Side-chain changes in a nanobody directed at an MftR C-terminal domain

The helical site on this MftR C-terminal domain-containing protein from Microbacteriaceae mixed charged side chains with aromatic and aliphatic ones. A binder therefore had to cover nonpolar surface without leaving the neighboring charges buried and unpaired. All structures were computer-generated, and all effects on binding were predicted from them rather than measured.

Target sequence: MHAAGTYFDRDKRPFSRARQTIIEADPALQERELGKLATLKIHLGALLRDRGVPEPAATIAAETAVTVFHLTFQRWIAPGEERSFEDIASERLDALASLVHPVR

Starting nanobody: EVQLLESGGGLVQPGGSLRLSCAASGRTFSDLDMAWFRQAPGKERELVSEISDDGIPLYADSVKGRFTISRDNSKNTLYLQMNSLKPEDTAVYYCNAGLYLGPLPGLYWGQGTLVTVSS

Structure prediction before any mutation:
Amino acid sequence: MHAAGTYFDRDKRPFSRARQTIIEADPALQERELGKLATLKIHLGALLRDRGVPEPAATIAAETAVTVFHLTFQRWIAPGEERSFEDIASERLDALASLVHPVR
Amino acid sequence: EVQLLESGGGLVQPGGSLRLSCAASGRTFSDLDMAWFRQAPGKERELVSEISDDGIPLYADSVKGRFTISRDNSKNTLYLQMNSLKPEDTAVYYCNAGLYLGPLPGLYWGQGTLVTVSS
Repeated sequence: MHAAGTYFDRDKRPFSRARQTIIEADPALQERELGKLATLKIHLGALLRDRGVPEPAATIAAETAVTVFHLTFQRWIAPGEERSFEDIASERLDALASLVHPVR
Repeated sequence: EVQLLESGGGLVQPGGSLRLSCAASGRTFSDLDMAWFRQAPGKERELVSEISDDGIPLYADSVKGRFTISRDNSKNTLYLQMNSLKPEDTAVYYCNAGLYLGPLPGLYWGQGTLVTVSS
């Protein structure tokens, strides 16, 4: 049982939906959201370089990870979606893995 | 790299008021999304309120109209004004912060401050 995931999905999804409605109504807030995602990419890239991942791999991995996160988030808050964030994320990661590996 | 310290908890009568504070240090406070969570004995930790780095507040239905979240970027401090307190508001209250609050809480937590609402 994923108790932590369960209570966060219940609490955080309604908040995220409400926040998204506010953001969608205001172009300045939309721009700020994009800036926050860009900041996440920079920090993740720096973390990967600190762990010895060389460029350009560190940047590519950071960009990809944040993009997958954001696509997962957008699906997670969509009207009528009830799957957990983790389940949706796993689906996106499996799809990405299929693009990089030979089809069986 | 972000440290959070809550204060302001205590014992208060039903119908009373209390203001919680959370002092932040380490990272630029104005870049942080911040939140209050609470955990009553024997219950799961629950989200009470969030405030974005832009100052946009959101509230759980159970506290809407009674609690007010705010932030003072000049003092690097997050607040929770709690009015019309009820026994069911009794819990340890936790400050939470991150660069992007979405499906998960932020990475940074305070140690909590106890609020007891009892006659």

Numbering ran sequentially along each chain, without an antibody scheme. Each variant was made from and compared with the working design, the best one up to that point, and its changes were kept only where stated.

The first variant changed L to Y at position 58 in CDR2 and G to R at position 102 in CDR3. The leucine had rested against target F15 and R19, and the glycine backbone had hydrogen-bonded to target K12. According to the structural model, the pair decreased binding. Binder Y58 touched target D11 and F15. The arginine formed a salt bridge with target E33 but lay near target R19 and K36, where repulsion may have outweighed that gain.

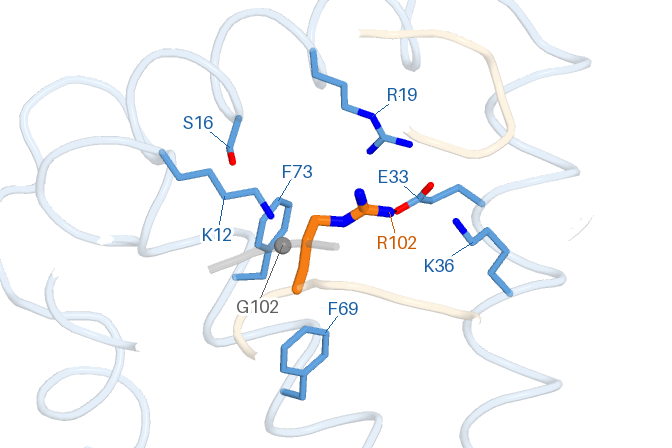
G to R at position 102, with the old side chain gray, the new one orange and target residues, including R19, E33 and K36, blue. Each close-up shows one of several predicted models, with close polar atoms joined by dashes; the text counts only contacts that most of the models share.

The next changes were S to Y at position 52, L to F at position 58 and P to V at position 103. The serine had lacked a stable partner, the leucine had touched target F15 and R19, and the CDR3 proline had nestled among target F69, F73, W76 and F85. Afterward, predicted affinity was lower. Both new rings found contacts, but valine reached only target F69 and F73, suggesting a poorer fit to the aromatic cluster.

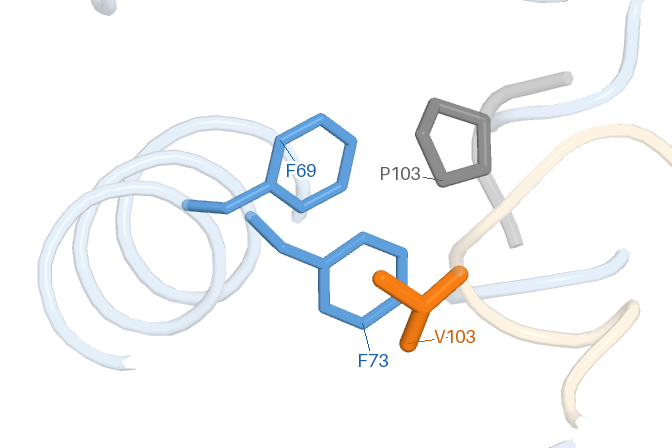
P to V at position 103 beside target F69 and F73, with the old binder overlaid on the new pose.

CDR2 then received D to V at position 54 and P to T at position 57. The aspartate had touched target L29 and paired with target R32, while the proline had made no lasting contact. Introducing both gave tighter predicted binding, and they were kept. The pose shifted, placing valine against target R19 and I22, while threonine only grazed target F15. The new nonpolar packing plausibly repaid the lost charge pairing.

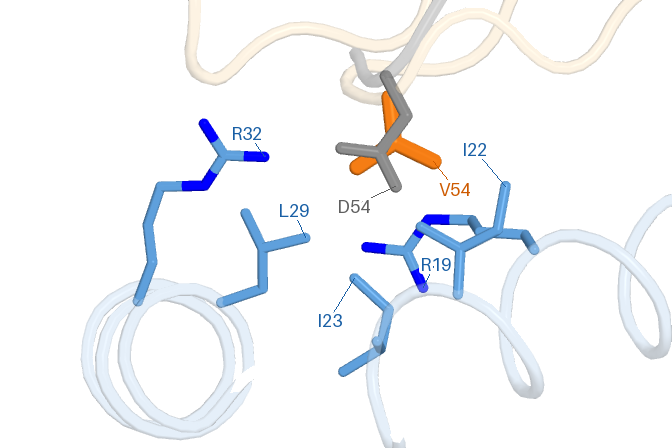
D to V at position 54 near target R19, I22, L29 and R32, with the old binder overlaid on the new pose.

Another variant combined D to Y at position 53 in CDR2 with L to I at position 99 in CDR3. The aspartate had formed salt bridges with target R19, R32 and K36, and the leucine had contacted target T39 and L40. In the model, binding was about the same. Isoleucine met target K36 and L40. Tyrosine lay along target R19, I23 and R32 and hydrogen-bonded to target E33, perhaps compensating for the salt bridges.

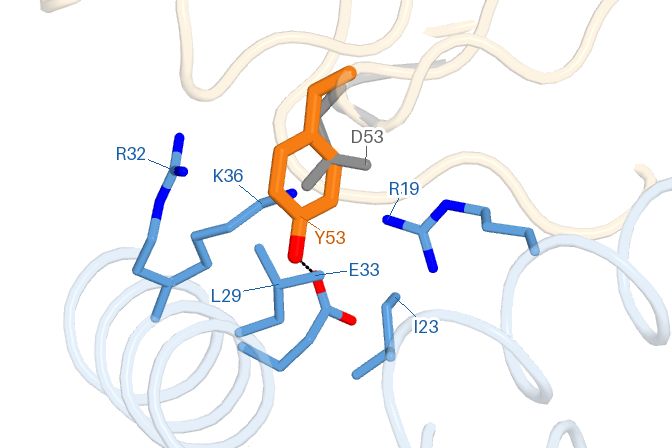
D to Y at position 53 among target R19, I23, R32, E33 and K36.

A single change, D to G at position 53, removed the same salt-bridging side chain. After it, computed affinity was lower. Glycine held no contact, so it apparently gave up the attraction to the target's basic patch with nothing in exchange.

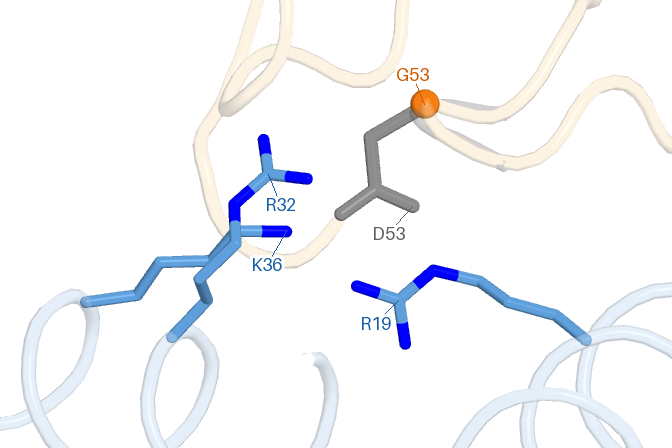
D to G at position 53 beside target R19, R32 and K36.

Next came V to D at position 54, I to V at position 56 and P to S at position 103. Both CDR2 residues had touched target R19 and I22, and the proline had met target F69, W76 and F85. Introducing the set gave far looser predicted binding. No reliable pose emerged, so a loss of nonpolar packing in both loops was only a possible cause.

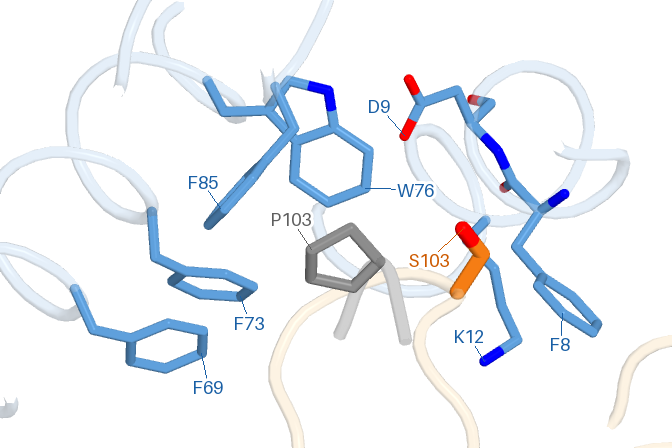
P to S at position 103, overlaid on the earlier pose near target F69, F73, W76 and F85.

V to D at position 54 was also combined with L to I at position 58 and Y to P at position 100. The valine had contacted target R19 and I22, the leucine target D11, K12 and F15, and the CDR3 tyrosine target E33, F69 and F73. According to the model, binding decreased greatly. The binder could not be placed with confidence, and no individual change could be blamed.

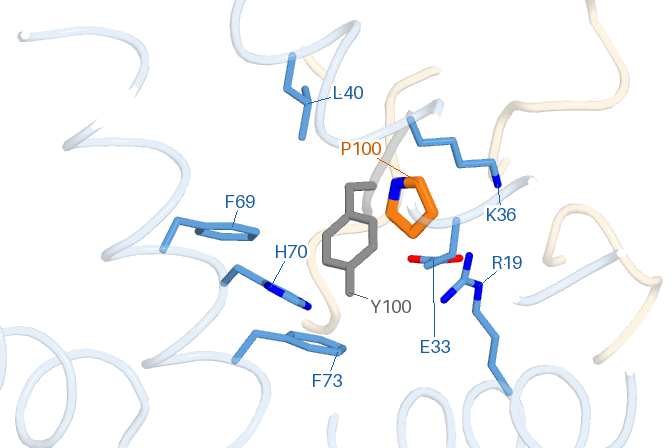
Y to P at position 100, overlaid on the earlier pose near target E33, F69 and F73.

A further variant carried R to K at position 27 in CDR1, I to Q at position 51 and L to Y at position 99. The arginine had brushed target T39 and H43, the isoleucine had grazed target F15, and the leucine had rested on target T39 and L40. Afterward, predicted affinity was essentially unchanged. Lysine and glutamine stayed peripheral, while tyrosine met target K36 and T39, probably an even trade.

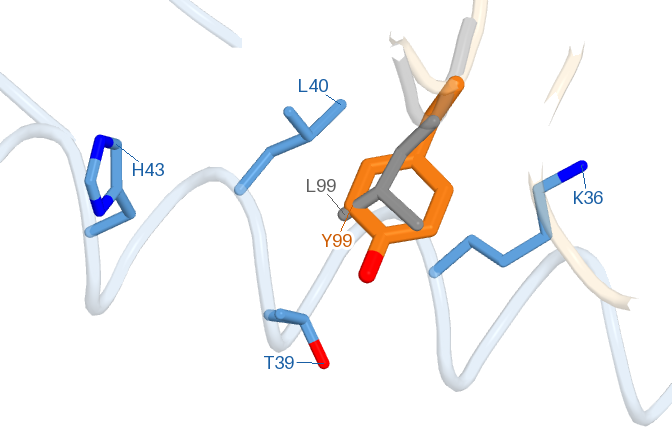
L to Y at position 99 beside target K36, T39, L40 and H43.

L to S at position 99 and Y to P at position 100 replaced side chains that had together covered target E33, T39, L40, F69 and F73. Introducing them left predicted binding roughly steady. The pose shifted, serine found no partner and proline leaned on target R19. The contacts did not explain why so much lost packing was tolerated.

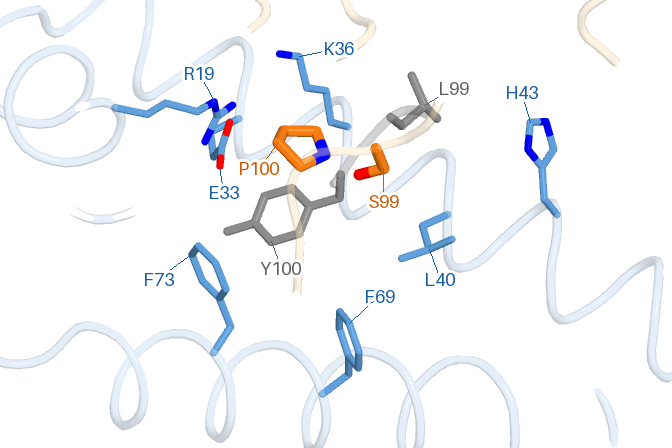
L to S at position 99 and Y to P at position 100 near target R19, E33, L40 and F73.

D to P at position 53 again replaced the aspartate facing target R19, R32 and K36. The model indicated a large decrease in binding and offered no dependable pose. Beyond removing the charge, proline may have forced the CDR2 backbone into an unsuitable shape.

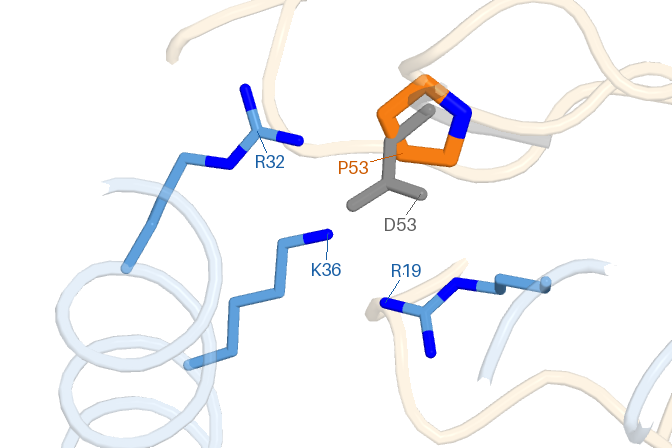
D to P at position 53, overlaid on the earlier pose beside target R19, R32 and K36.

V to D at position 54 was then paired with L to S at position 99, replacing residues that had touched target R19 and I22, and target T39 and L40, respectively. After these changes, expected affinity was lower. In a shifted pose, aspartate paired with target R32 and K36 but approached the like-charged target E33, and serine was unengaged. The salt bridges seemingly did not repay the lost nonpolar contact.

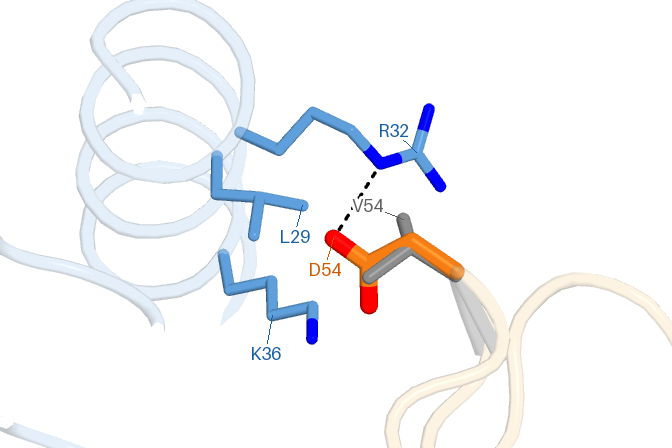
V to D at position 54 near target L29, R32 and K36, with the old binder overlaid on the new pose.

L to F at position 99 altered only the residue lying on target T39 and L40. Introducing it gave tighter predicted binding, and it entered the working design. Phenylalanine retained those partners and added target K36, while binder P103 gained target F73. The flat ring probably covered the lysine's hydrocarbon stem without leaving target L40.

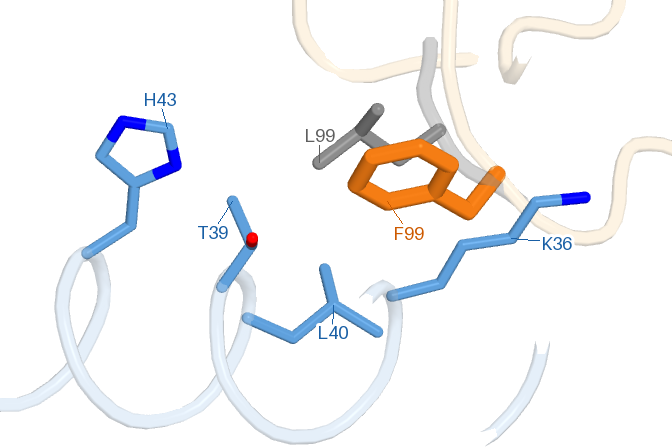
L to F at position 99 beside target K36, T39, L40 and H43.

P to D at position 103 replaced the proline seated among target F69, F73, W76 and F85. According to the model, this sharply decreased binding. Aspartate made no stable contact, the pose moved, and binder V54 lost its packing. The aromatic cluster likely offered nothing to offset the cost of stripping water from a carboxylate.

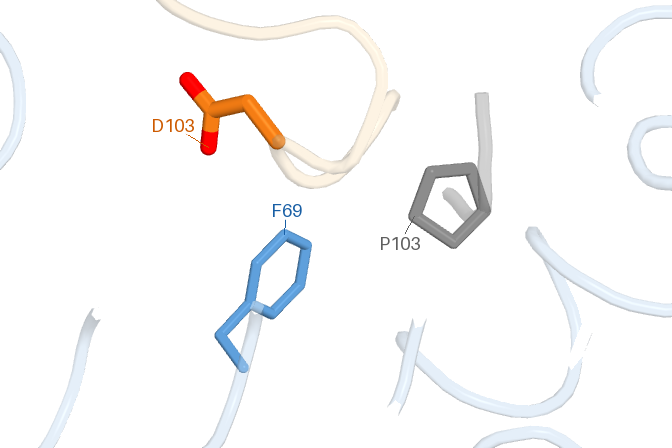
P to D at position 103 near target F69, with the old binder overlaid on the new pose.

CDR3 next received G to Y at position 102, P to S at position 103 and L to M at position 104. The proline had occupied the target's aromatic cluster, while its neighbors had made only glancing contacts. Afterward, predicted affinity was lower. The binder docked differently, with tyrosine against target F69, H70 and F73, serine by target Y7 and F8, and methionine on target R19. Tyrosine may have only partly filled the proline's role.

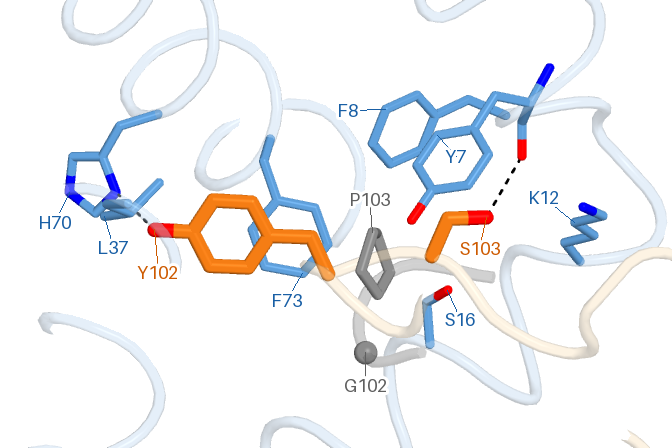
G to Y at position 102 and P to S at position 103 near target Y7, F8, H70 and F73, with the old binder overlaid on the new pose.

Another variant joined I to V at position 56 with Y to F at position 100. The isoleucine had contacted target F15, A18, R19 and I22. The tyrosine had hydrogen-bonded to target E33 and touched target L37, L40, F69 and F73. Introducing both held computed binding about level. In a shifted pose, valine lost target I22 and phenylalanine merely skimmed target K12 and F73, again suggesting that the tyrosine was dispensable.

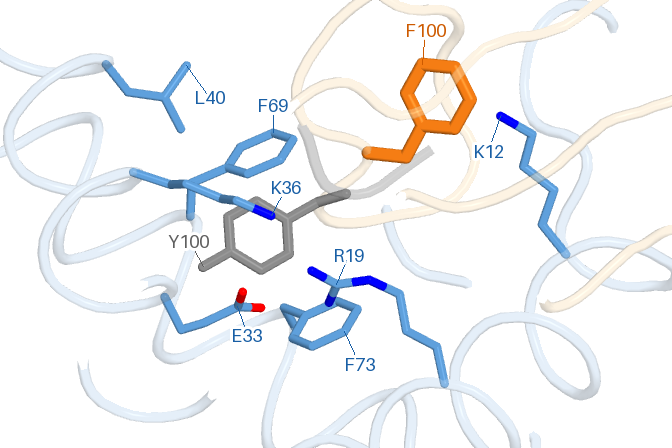
Y to F at position 100 among target K12, E33, L40, F69 and F73.

L to V at position 104 shortened a side chain that had scarcely reached target M1. In the model, this decreased binding. Valine grazed target K12, and binder F99 lost target L40, so the β-branched residue may have acted indirectly through the shape of CDR3.

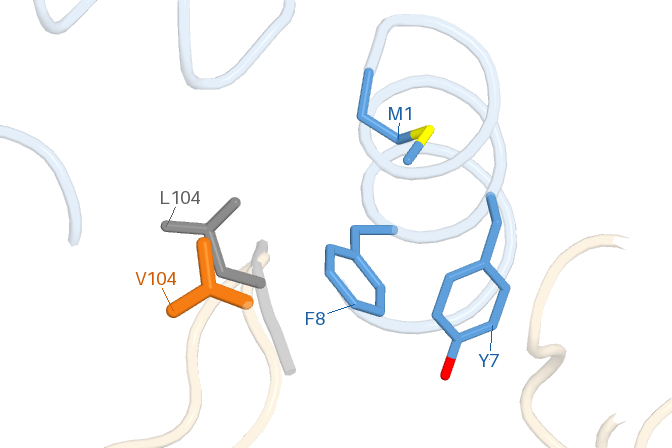
L to V at position 104 near target M1, Y7 and F8.

L to V at position 104 was repeated with F to W at position 99, where phenylalanine had spanned target K36, T39 and L40. After both changes, predicted affinity was lower. The pose shifted and tryptophan lay on target H43 instead. Its ring may have been too large, although the valine had been unfavorable by itself.

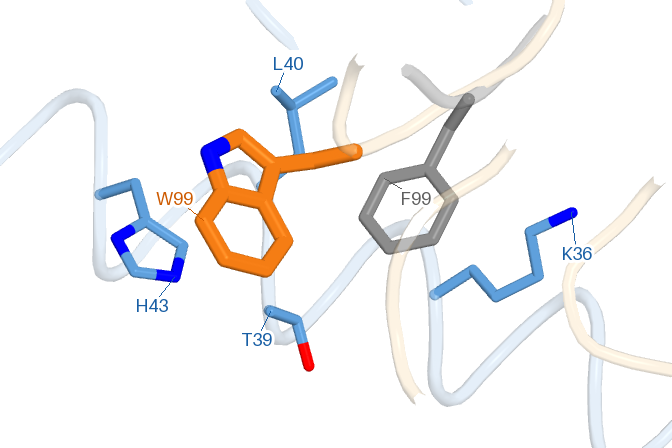
F to W at position 99 beside target K36, T39, L40 and H43.

The next changes were S to G at position 30 in CDR1, I to V at position 56 and P to L at position 105 in CDR3. The serine backbone had hydrogen-bonded to target R32, the isoleucine had touched target F15, A18, R19 and I22, and the proline had lacked a partner. Introducing the set gave tighter predicted binding, and all were kept. Glycine preserved the hydrogen bond, valine lost target I22 and leucine remained unengaged, though binder L104 now reached target F69. The changed residues' contacts did not explain the gain, which may have reflected loop geometry.

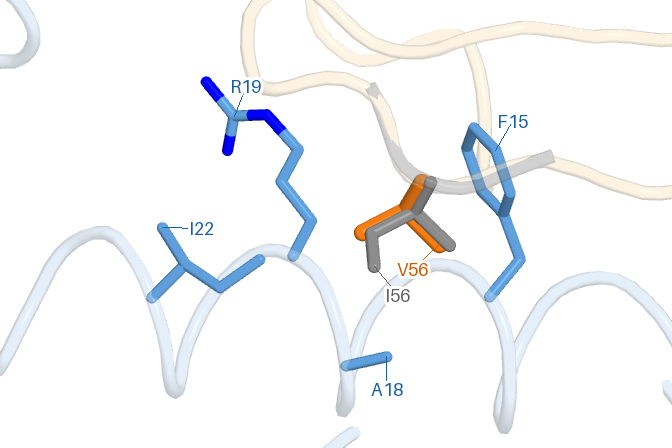
I to V at position 56 beside target F15, A18, R19 and I22.

F to L at position 99 was combined with L to Y at position 105. The phenylalanine had covered target K36, T39 and L40, while the leucine had held no contact. According to the model, binding fell greatly. Binder L99 kept the same partners, binder Y105 reached target A4 and F8, and binder L58 lost target D11. These contacts did not account for so large a drop.

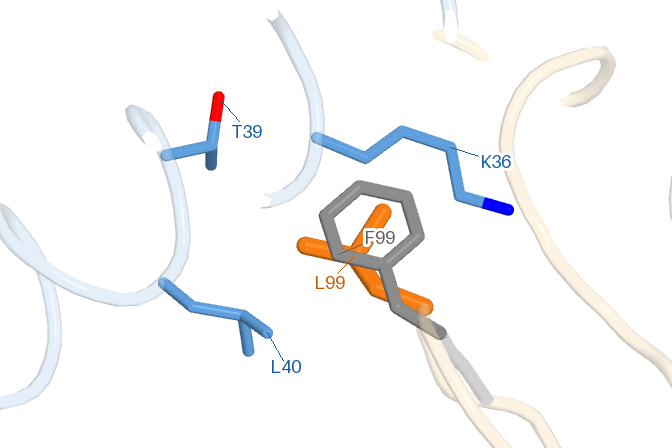
F to L at position 99 beside target K36, T39 and L40.

The best design overall carried G30, V54, V56, T57, F99 and L105, and was predicted to bind far better than the start, with a confidently modelled interface.

Final nanobody: EVQLLESGGGLVQPGGSLRLSCAASGRTFGDLDMAWFRQAPGKERELVSEISDVGVTLYADSVKGRFTISRDNSKNTLYLQMNSLKPEDTAVYYCNAGFYLGPLLGLYWGQGTLVTVSS

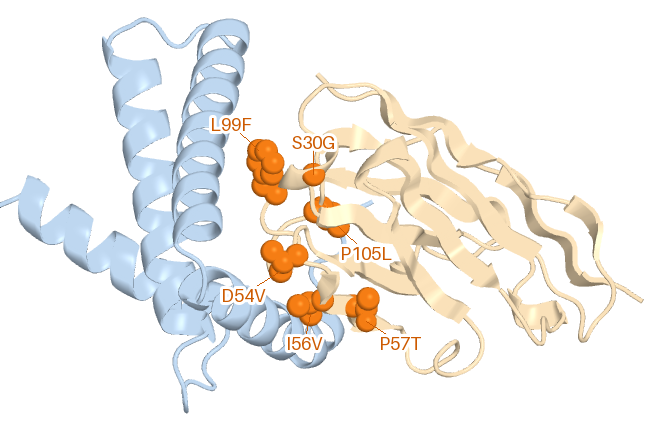
The final complex, with the target pale blue, the binder pale orange and side chains that differ from the start as orange spheres.

The predictions favored a binder with proline at position 103 against target F69, F73, W76 and F85, phenylalanine at position 99 across target K36, T39 and L40, and aliphatic residues at positions 54, 56 and 58 along the target helix bearing F15, R19 and I22. Around this packing, binder D31, D33, E50 and D53 paired with the target's basic residues, although only position 53 was varied, and tyrosine was tolerated there in combination. Binder Y100 was more replaceable than its contacts implied. The predictions disfavored aspartate at position 103, glycine or proline at position 53 and valine at position 104. On evidence from combined changes only, they also disfavored aspartate at position 54, bulky residues at position 102, and serine or valine at position 103.